# Mutating an antibody Fv against a HigA2-like protein

The target, a HigA2-like helix-turn-helix domain-containing protein from Pseudomonadota: MIEIEEGSKNVYADLGMADAGDMILKAQLVTKIGELIERRKWSKPQVADALDIPQSELSHILCGHFRSMSKAKMLDYLTKLEET

The starting antibody Fv: VH: EVQLQESGPSLVKPSQTLSLTCSVTGDSVSKRLWSWIRKFPGNKLEYMGYINALGGTYYHPSLKSRISITRDTSKNQHYLQLSSVTTEDTATYYCANTARGYWGEGTLVTVSA VL: DIVLTQSPATLSVTPGDSVSLSCRASQSVLEFLHWYQQKSHESPRLLIKYEEYLESGIPSRFSGSGSGTDFTLSINSVETEDFGMYFCQQSMIYPYTFGGGTKLEIK

Co-folded model of the target and the binder:
Amino acid sequence: MIEIEEGSKNVYADLGMADAGDMILKAQLVTKIGELIERRKWSKPQVADALDIPQSELSHILCGHFRSMSKAKMLDYLTKLEET
Amino acid sequence: EVQLQESGPSLVKPSQTLSLTCSVTGDSVSKRLWSWIRKFPGNKLEYMGYINALGGTYYHPSLKSRISITRDTSKNQHYLQLSSVTTEDTATYYCANTARGYWGEGTLVTVSA
Amino acid sequence: DIVLTQSPATLSVTPGDSVSLSCRASQSVLEFLHWYQQKSHESPRLLIKYEEYLESGIPSRFSGSGSGTDFTLSINSVETEDFGMYFCQQSMIYPYTFGGGTKLEIK
């Protein structure tokens, strides 16, 4: 299953109202991950390999497509990146 | 089944250097971030610093002039050195990887004349 | 440094009671707040990481809630093995800091 919510138009705006606080926290976590990657000057392949995920999934996360992703998974990614 | 074990002297004299070893089994010292944490009498915990997978270090600002964290990846060990100790450095010292929940058993080090 | 203030300092309860332990941060730590248990003569044991995620092997009677600056560890129906010290710890900004602890003791 690629993403259930990828085909929903305007769902992000509606979900943002209902779970705005949760989405803000996820965005902050993704931003922190992105800043770490930039500071280390890692390429997308290097990051994807370190996280053991497809490059397409990494690109989706960094472009703001993380609605279906759990906070636990994002925090696990941050931990793995911080150790390197 | 990752295990961490601290070792070193339990008694150190003031002005000397405290040296501790953390032996790691079940994981690779070269692949993780490893920290030292101490617990003072009275249950106050202090994060002292780390060494990461690339050999980079971080030290608590209050300790930066006297602390050194190093590693030997061939022995799968990492080390704490704390110089110029005083009685205020008496504590139980732990090696840890806090993000993964790995903690050693801890070793009490007493600084006394 | 981020100061973590735990309350109460001591909590006396009877086995079977349900309790809540508080941790307040001097500034937001987002979700980077963790809970430890430490019994006499033992190392700290990670119970909950990232505010709400229960570590493997920890009984489901433990749960965490909160975010930002206000966090709670809840124990539903305290068992005799649960008595000891509980610490919160933040990993938002180095140096990592710990709360002063809450002692959970038998009434």
């Amino acid at each position: 299953m690629i993403e259930i919510e990828e085909g929903s138009k305007n769902v992000y705006a509606d979900l943002g109202m209902a779970d705005a606080g949760d989405m803000i926290l996820k965005a902050q976590l993704v931003t922190k991950i992105g800043e770490l990657i930039e500071r280390r000057k890692w390429s997308k392949p290097q990051v994807a390999d370190a996280l053991d995920i497809p490059q397409s999934e990494l690109s989706h996360i960094l472009c703001g497509h993380f609605r279906s992703m759990s906070k636990a998974k994002m925090l696990d990614y941050l931990t793995k990146l911080e150790e390197t | 089944e990752v295990q961490l074990q601290e070792s070193g002297p339990s008694l150190v004299k003031p002005s000397q250097t405290l040296s501790l070893t953390c032996s790691v089994t079940g994981d690779s010292v070269s692949k993780r971030l490893w920290s030292w944490i101490r617990k003072f009498p009275g249950n106050k915990l202090e994060y002292m610093g780390y060494i990461n997978a690339l050999g980079g270090t971080y030290y608590h600002p209050s300790l930066k002039s006297r602390i050194s964290i190093t590693r030997d990846t061939s022995k799968n060990q990492h080390y704490l050195q704390l110089s110029s100790v005083t009685t205020e450095d008496t504590a139980t010292y732990y090696c840890a990887n806090t993000a993964r929940g790995y903690w050693g058993e801890g070793t009490l080090v007493t600084v006394s004349a | 440094d981020i100061v973590l203030t735990q309350s109460p300092a001591t909590l006396s309860v009877t086995p079977g009671d349900s309790v809540s332990l508080s941790c307040r941060a001097s500034q937001s730590v987002l979700e980077f707040l963790h809970w430890y248990q430490q019994k006499s003569h033992e190392s700290p044991r990670l119970l909950i990481k990232y505010e709400e995620y229960l570590e493997s092997g920890i009984p489901s009677r433990f749960s965490g809630s909160g975010s930002g600056t206000d966090f709670t560890l809840s124990i539903n129906s305290v068992e005799t093995e649960d008595f000891g010290m509980y610490f919160c710890q933040q990993s938002m900004i180095y140096p990592y800091t710990f709360g002063g602890g809450t002692k959970l003791e038998i009434k």

The Fv begins on a largely helical site. Its light chain (LC) covers target residues L25, Q28, L29, K32, K71, A72, L75, L78 and T79, while its heavy chain (HC) meets E83 and T84 at the C-terminus. Binder residues are marked HC or LC and numbered sequentially along each chain; unmarked residues are the target's.

Every structure and effect here comes from computed predictions, not measurements. Each design is compared with the template, the best design so far.

## HC R100→Y / LC Y50→L / LC Y53→H

HC R100 forms a salt bridge with E83, LC Y50 touches L75 and hydrogen-bonds to T79, and LC Y53 touches A72. With all three mutations, would predicted binding suffer?

Yes, and no reliable pose emerges. Losing the polar contacts may matter, but no single mutation can be blamed.

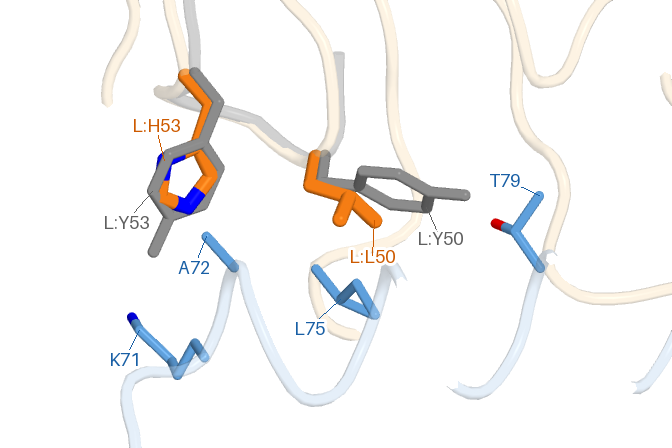
LC Y53→H and LC Y50→L overlaid on the template's pose near K71, A72, L75 and T79, with old side chains gray, new ones orange and target residues blue. Each close-up shows one of several predicted models, with close polar atoms joined by dashes; the text follows the consensus of the predictions, so the two can differ.

## HC Y58→S

HC Y58, in CDR-H2, has no steady target contact. Would serine tighten or loosen the modelled grip?

Loosen it, leaving the pose uncertain. The contacts do not explain why.

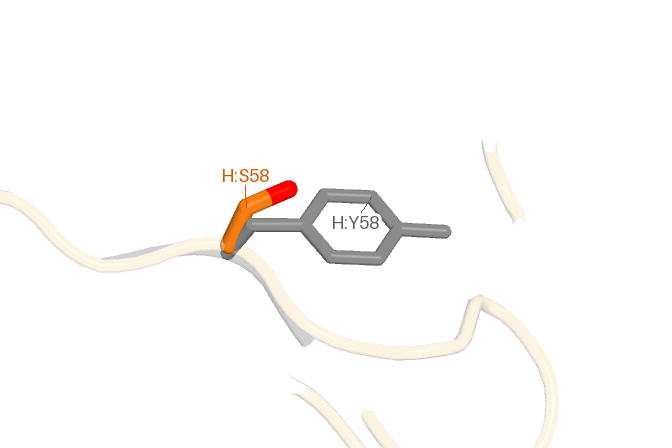
HC Y58→S overlaid on the template's pose, with no target residue close enough to draw.

## LC Y53→V

LC Y53, in CDR-L2, rests against A72. Is valine good or bad news for predicted binding?

Neither. Valine only grazes L75, and nearby contacts rearrange, with LC Y50 reaching L29 and LC F32 leaving L78. The aromatic ring seems dispensable.

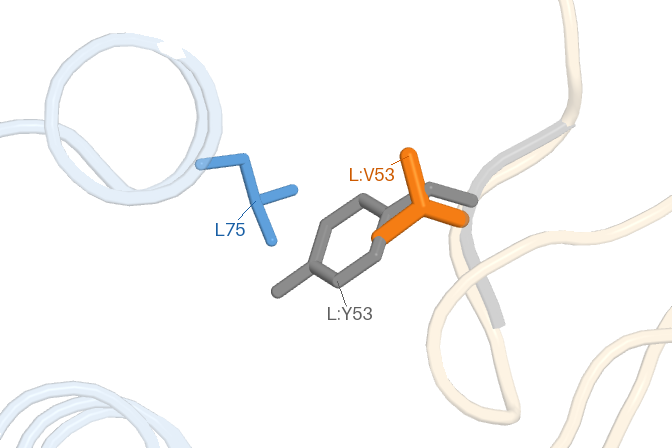
LC Y53→V near L75, with the template overlaid on the new pose.

## LC E52→Q

LC E52, in CDR-L2, forms a salt bridge with K71. Is the glutamine design predicted to bind more strongly or more weakly than the template?

About on par. The uncharged glutamine makes no lasting contact, so this salt bridge probably contributes little.

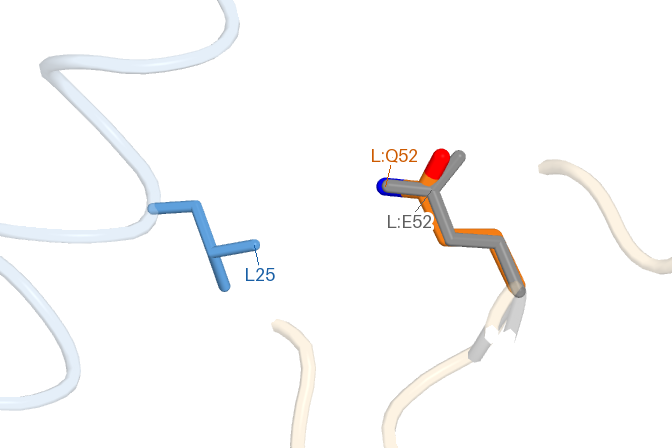
LC E52→Q near L25, with the template overlaid on the new pose.

## HC L33→M / LC Y50→H / LC Y53→A

HC L33 lies against E83, LC Y50 contacts L75 and T79, and LC Y53 touches A72. With these mutations, would the modelled Fv hold on more firmly?

No, less firmly, and its placement becomes unreliable. As in the earlier triple mutant, LC Y50 is replaced, which makes it a suspect without isolating it.

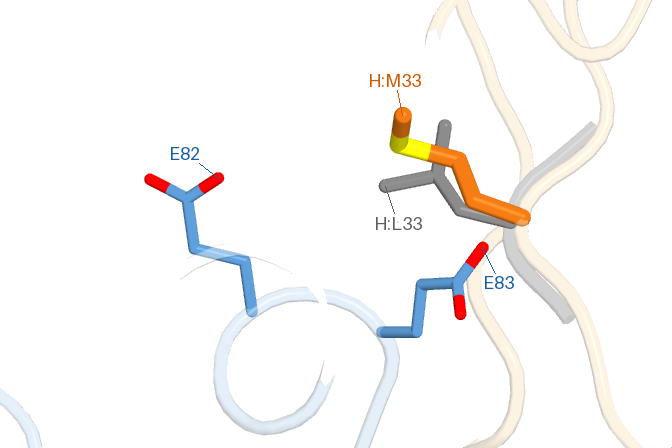
HC L33→M overlaid on the template's pose near E82 and E83.

## LC L30→M

LC L30, in CDR-L1, touches Q28. Is methionine predicted to strengthen or weaken binding?

Neither. Methionine keeps the Q28 contact, though LC F32 loses L78. One nonpolar side chain apparently stands in for another.

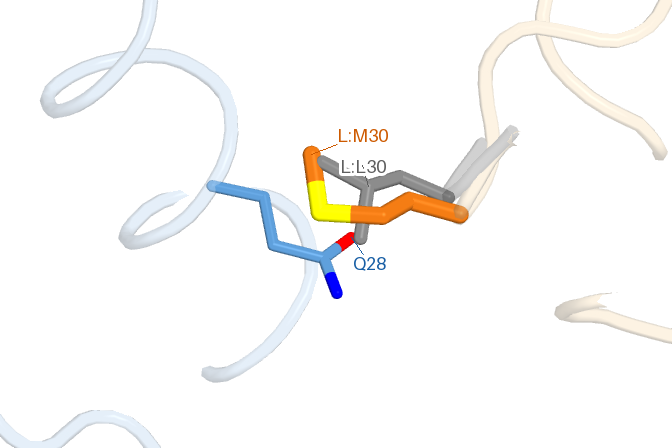
LC L30→M beside Q28, with the template overlaid on the new pose.

## HC Y50→E

HC Y50, in CDR-H2, makes no consistent contact with the target. If it became glutamate, would predicted binding suffer?

No, it would improve, and this design becomes the template. The glutamate has no steady partner either, but the pose shifts. The backbone hydrogen bond with E83 passes from HC A53 to HC L33, which also replaces HC L54 against T84, and HC N52 reaches W42. Exchanging a bulky ring for an acid near the positive R39 may favor this new seating.

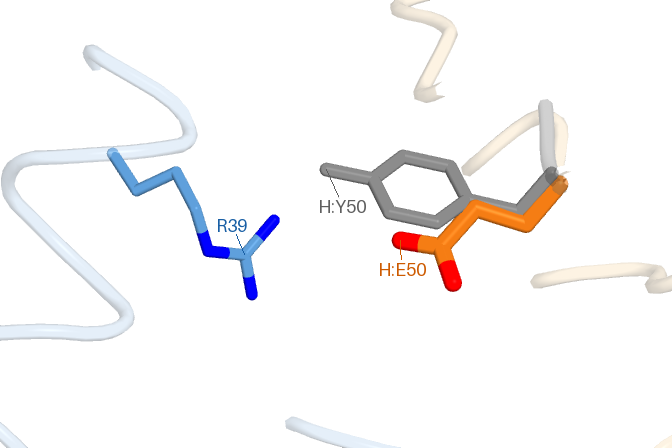
HC Y50→E near R39, with the previous template overlaid on the new pose.

## HC Y58→S

In the shifted pose, HC Y58 still lacks a steady partner. Would serine now tighten or loosen the modelled grip?

Tighten it, so the mutation joins HC Y50→E in the template. Serine hydrogen-bonds to R39, and LC Y96 now does too. The smaller side chain may make room for the arginine. Since the same mutation fared worse earlier, its benefit appears to depend on HC E50 and the accompanying pose.

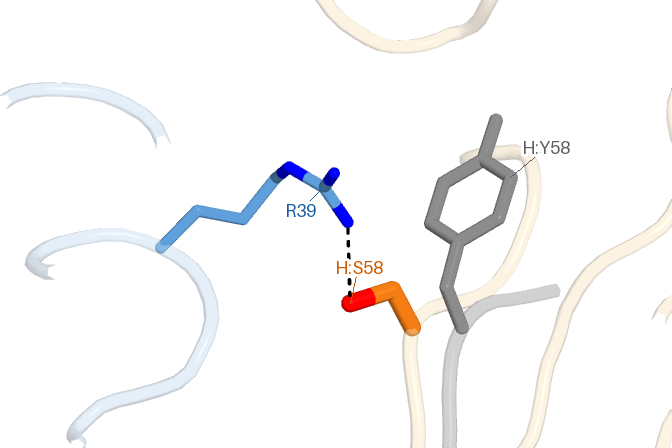
HC Y58→S beside R39.

## LC E31→D / LC Y50→P / LC Y96→W

LC E31 touches L25 and pairs with K71. LC Y50 lies against L75 and L78 and hydrogen-bonds to E82, while LC Y96 hydrogen-bonds to R39. Are these mutations good or bad news for predicted binding?

Very bad news, with no dependable pose. Both tyrosine hydroxyls disappear, the acid shortens and proline may distort CDR-L2. Any of these could contribute.

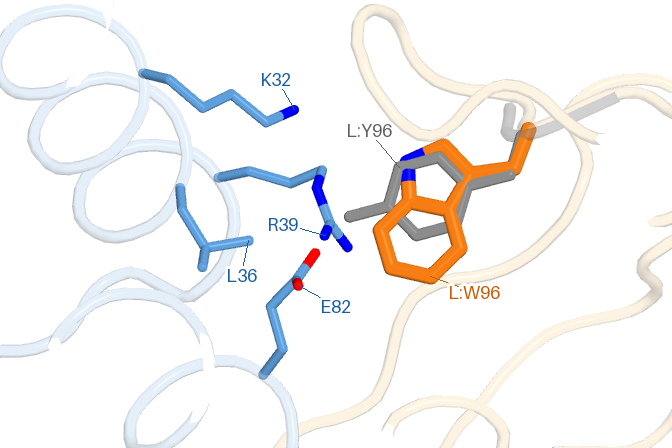
LC Y96→W overlaid on the template's pose near K32, L36, R39 and E82.

## LC M92→R

LC M92, in CDR-L3, hydrogen-bonds to K32 through its backbone. Is the arginine design a stronger or weaker binder in the prediction?

Neither. The bond survives, probably because it does not rely on the side chain.

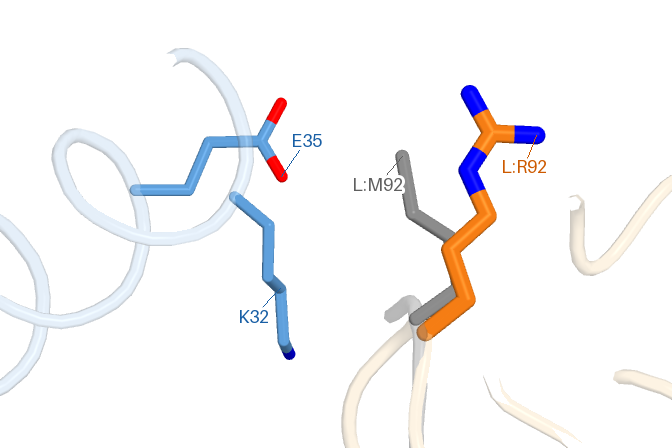
LC M92→R near K32 and E35.

## HC R100→L

HC R100, in CDR-H3, now rests against E83 without its original salt bridge. With leucine there, would the modelled Fv hold on more firmly?

No, about as firmly as before. Leucine touches E83 too, suggesting that this pose does not need the positive charge.

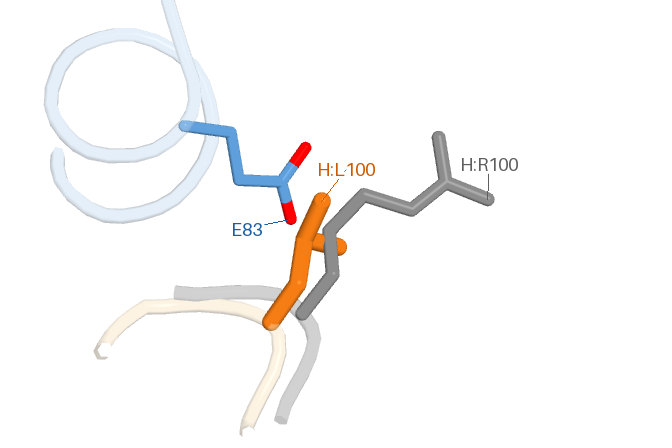
HC R100→L beside E83.

## LC L30→P

LC L30 still touches Q28. Is proline predicted to strengthen or weaken binding?

Predicted binding stays about the same. Proline retains the contact, as methionine did, so this spot seems tolerant of nonpolar shapes.

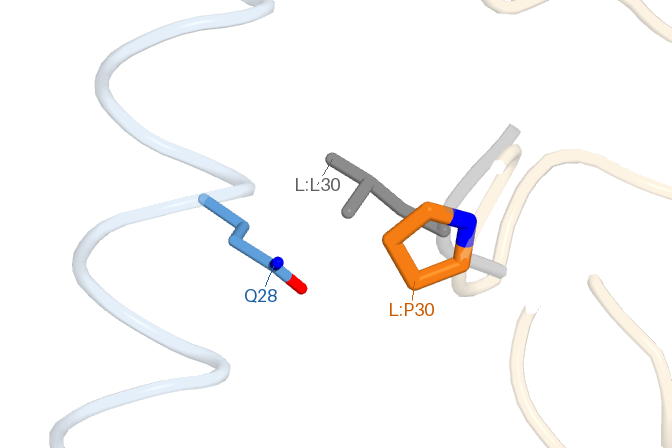
LC L30→P beside Q28.

## HC N52→I

HC N52, in CDR-H2, lies against W42. If it became isoleucine, would predicted binding suffer?

Yes, even though isoleucine touches both R40 and W42, and HC E50 gains a salt bridge with R40. A branched hydrocarbon may be poorly suited to neighbors that offer hydrogen bonds.

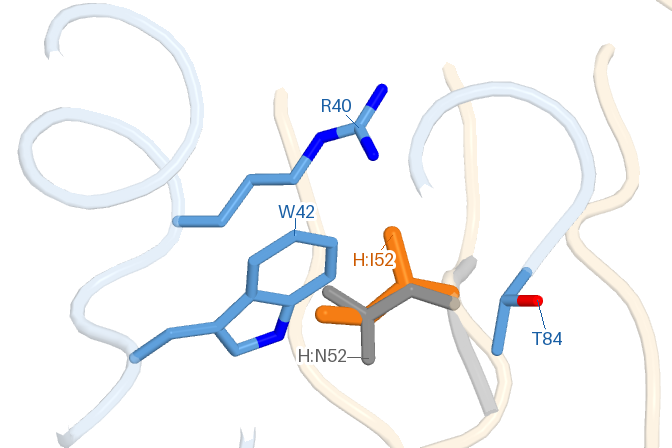
HC N52→I near R40, W42 and T84.

## HC N52→D / HC R100→L / LC F32→L

HC N52 touches W42, HC R100 touches E83, and LC F32, in CDR-L1, sits against L29, K32 and L78. Would these mutations tighten or loosen the modelled grip?

Tighten it greatly, and all three enter the template. HC D52 lies against R40 and W42, forming a salt bridge with the former and a hydrogen bond with the latter. HC L100 stays on E83, LC L32 keeps K32 and L78, and LC L30 picks up L29. The gain comes despite HC E50 approaching the like-charged E82, and LC Y50 losing L78 and its bond to E82.

Aspartate offers polar pairing that isoleucine cannot, making it a plausible contributor. HC R100→L alone changed little, but the other two mutations are never tested separately, so the credit stays with the combination.

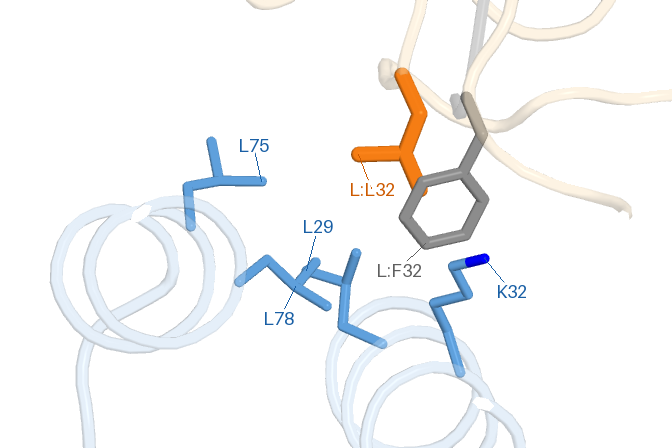
LC F32→L among L29, K32, L75 and L78.

## LC E31→M

LC E31, in CDR-L1, touches K71 and forms a salt bridge with it. Is methionine good or bad news for predicted binding?

Neither. Methionine settles against L25, L29 and L75, and this hydrophobic contact may offset the lost salt bridge.

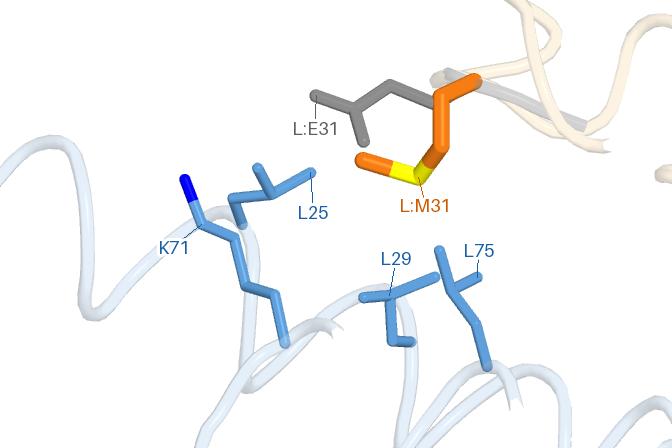
LC E31→M among L25, L29, K71 and L75.

## HC L100→T

HC L100 rests against E83. Is the threonine design predicted to bind more strongly or more weakly than the template?

About equally. Threonine keeps the contact, as leucine did in place of arginine, so neither size nor charge appears decisive in this pose.

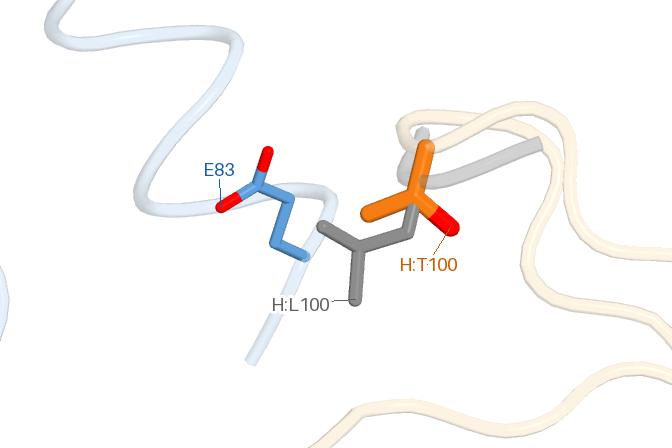
HC L100→T beside E83.

## The resulting design

The best design carries HC Y50→E / HC N52→D / HC Y58→S / HC R100→L / LC F32→L. It has a confidently modelled interface and is predicted to bind far better than the starting Fv.

Its sequence: VH: EVQLQESGPSLVKPSQTLSLTCSVTGDSVSKRLWSWIRKFPGNKLEYMGEIDALGGTSYHPSLKSRISITRDTSKNQHYLQLSSVTTEDTATYYCANTALGYWGEGTLVTVSA VL: DIVLTQSPATLSVTPGDSVSLSCRASQSVLELLHWYQQKSHESPRLLIKYEEYLESGIPSRFSGSGSGTDFTLSINSVETEDFGMYFCQQSMIYPYTFGGGTKLEIK

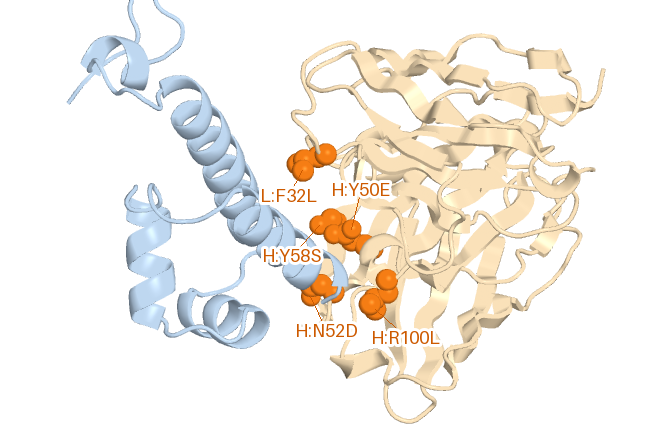
The whole final complex, with the target pale blue, the binder pale orange and side chains that differ from the start as orange spheres.

## What does this target want from a binder?

The predictions favor acidic and small polar side chains in CDR-H2, facing R39, R40 and W42. In the final model, HC E50 pairs with R39, HC S58 hydrogen-bonds to it, and HC D52 engages R40 and W42. The serine helps only once the glutamate is present.

The C-terminus is held largely through backbone hydrogen bonds, with HC L33 and HC N97 meeting E83 and HC A53 meeting T84. On the helices, the models favor nonpolar contact from LC L30 and LC L32, together with tyrosines that both pack and hydrogen-bond: LC Y50 at L75 and T79, and LC Y96 at K32, R39 and E82. The backbones of LC S91 and LC M92 also hold K32.

LC positions 30, 31, 52, 53 and 92 and HC position 100 tolerate the single mutations tried, and neither salt bridge to K71 looks essential. The predictions argue against isoleucine at HC position 52. They also suggest caution in replacing LC Y50 or LC Y96, although these were only ever changed alongside other residues.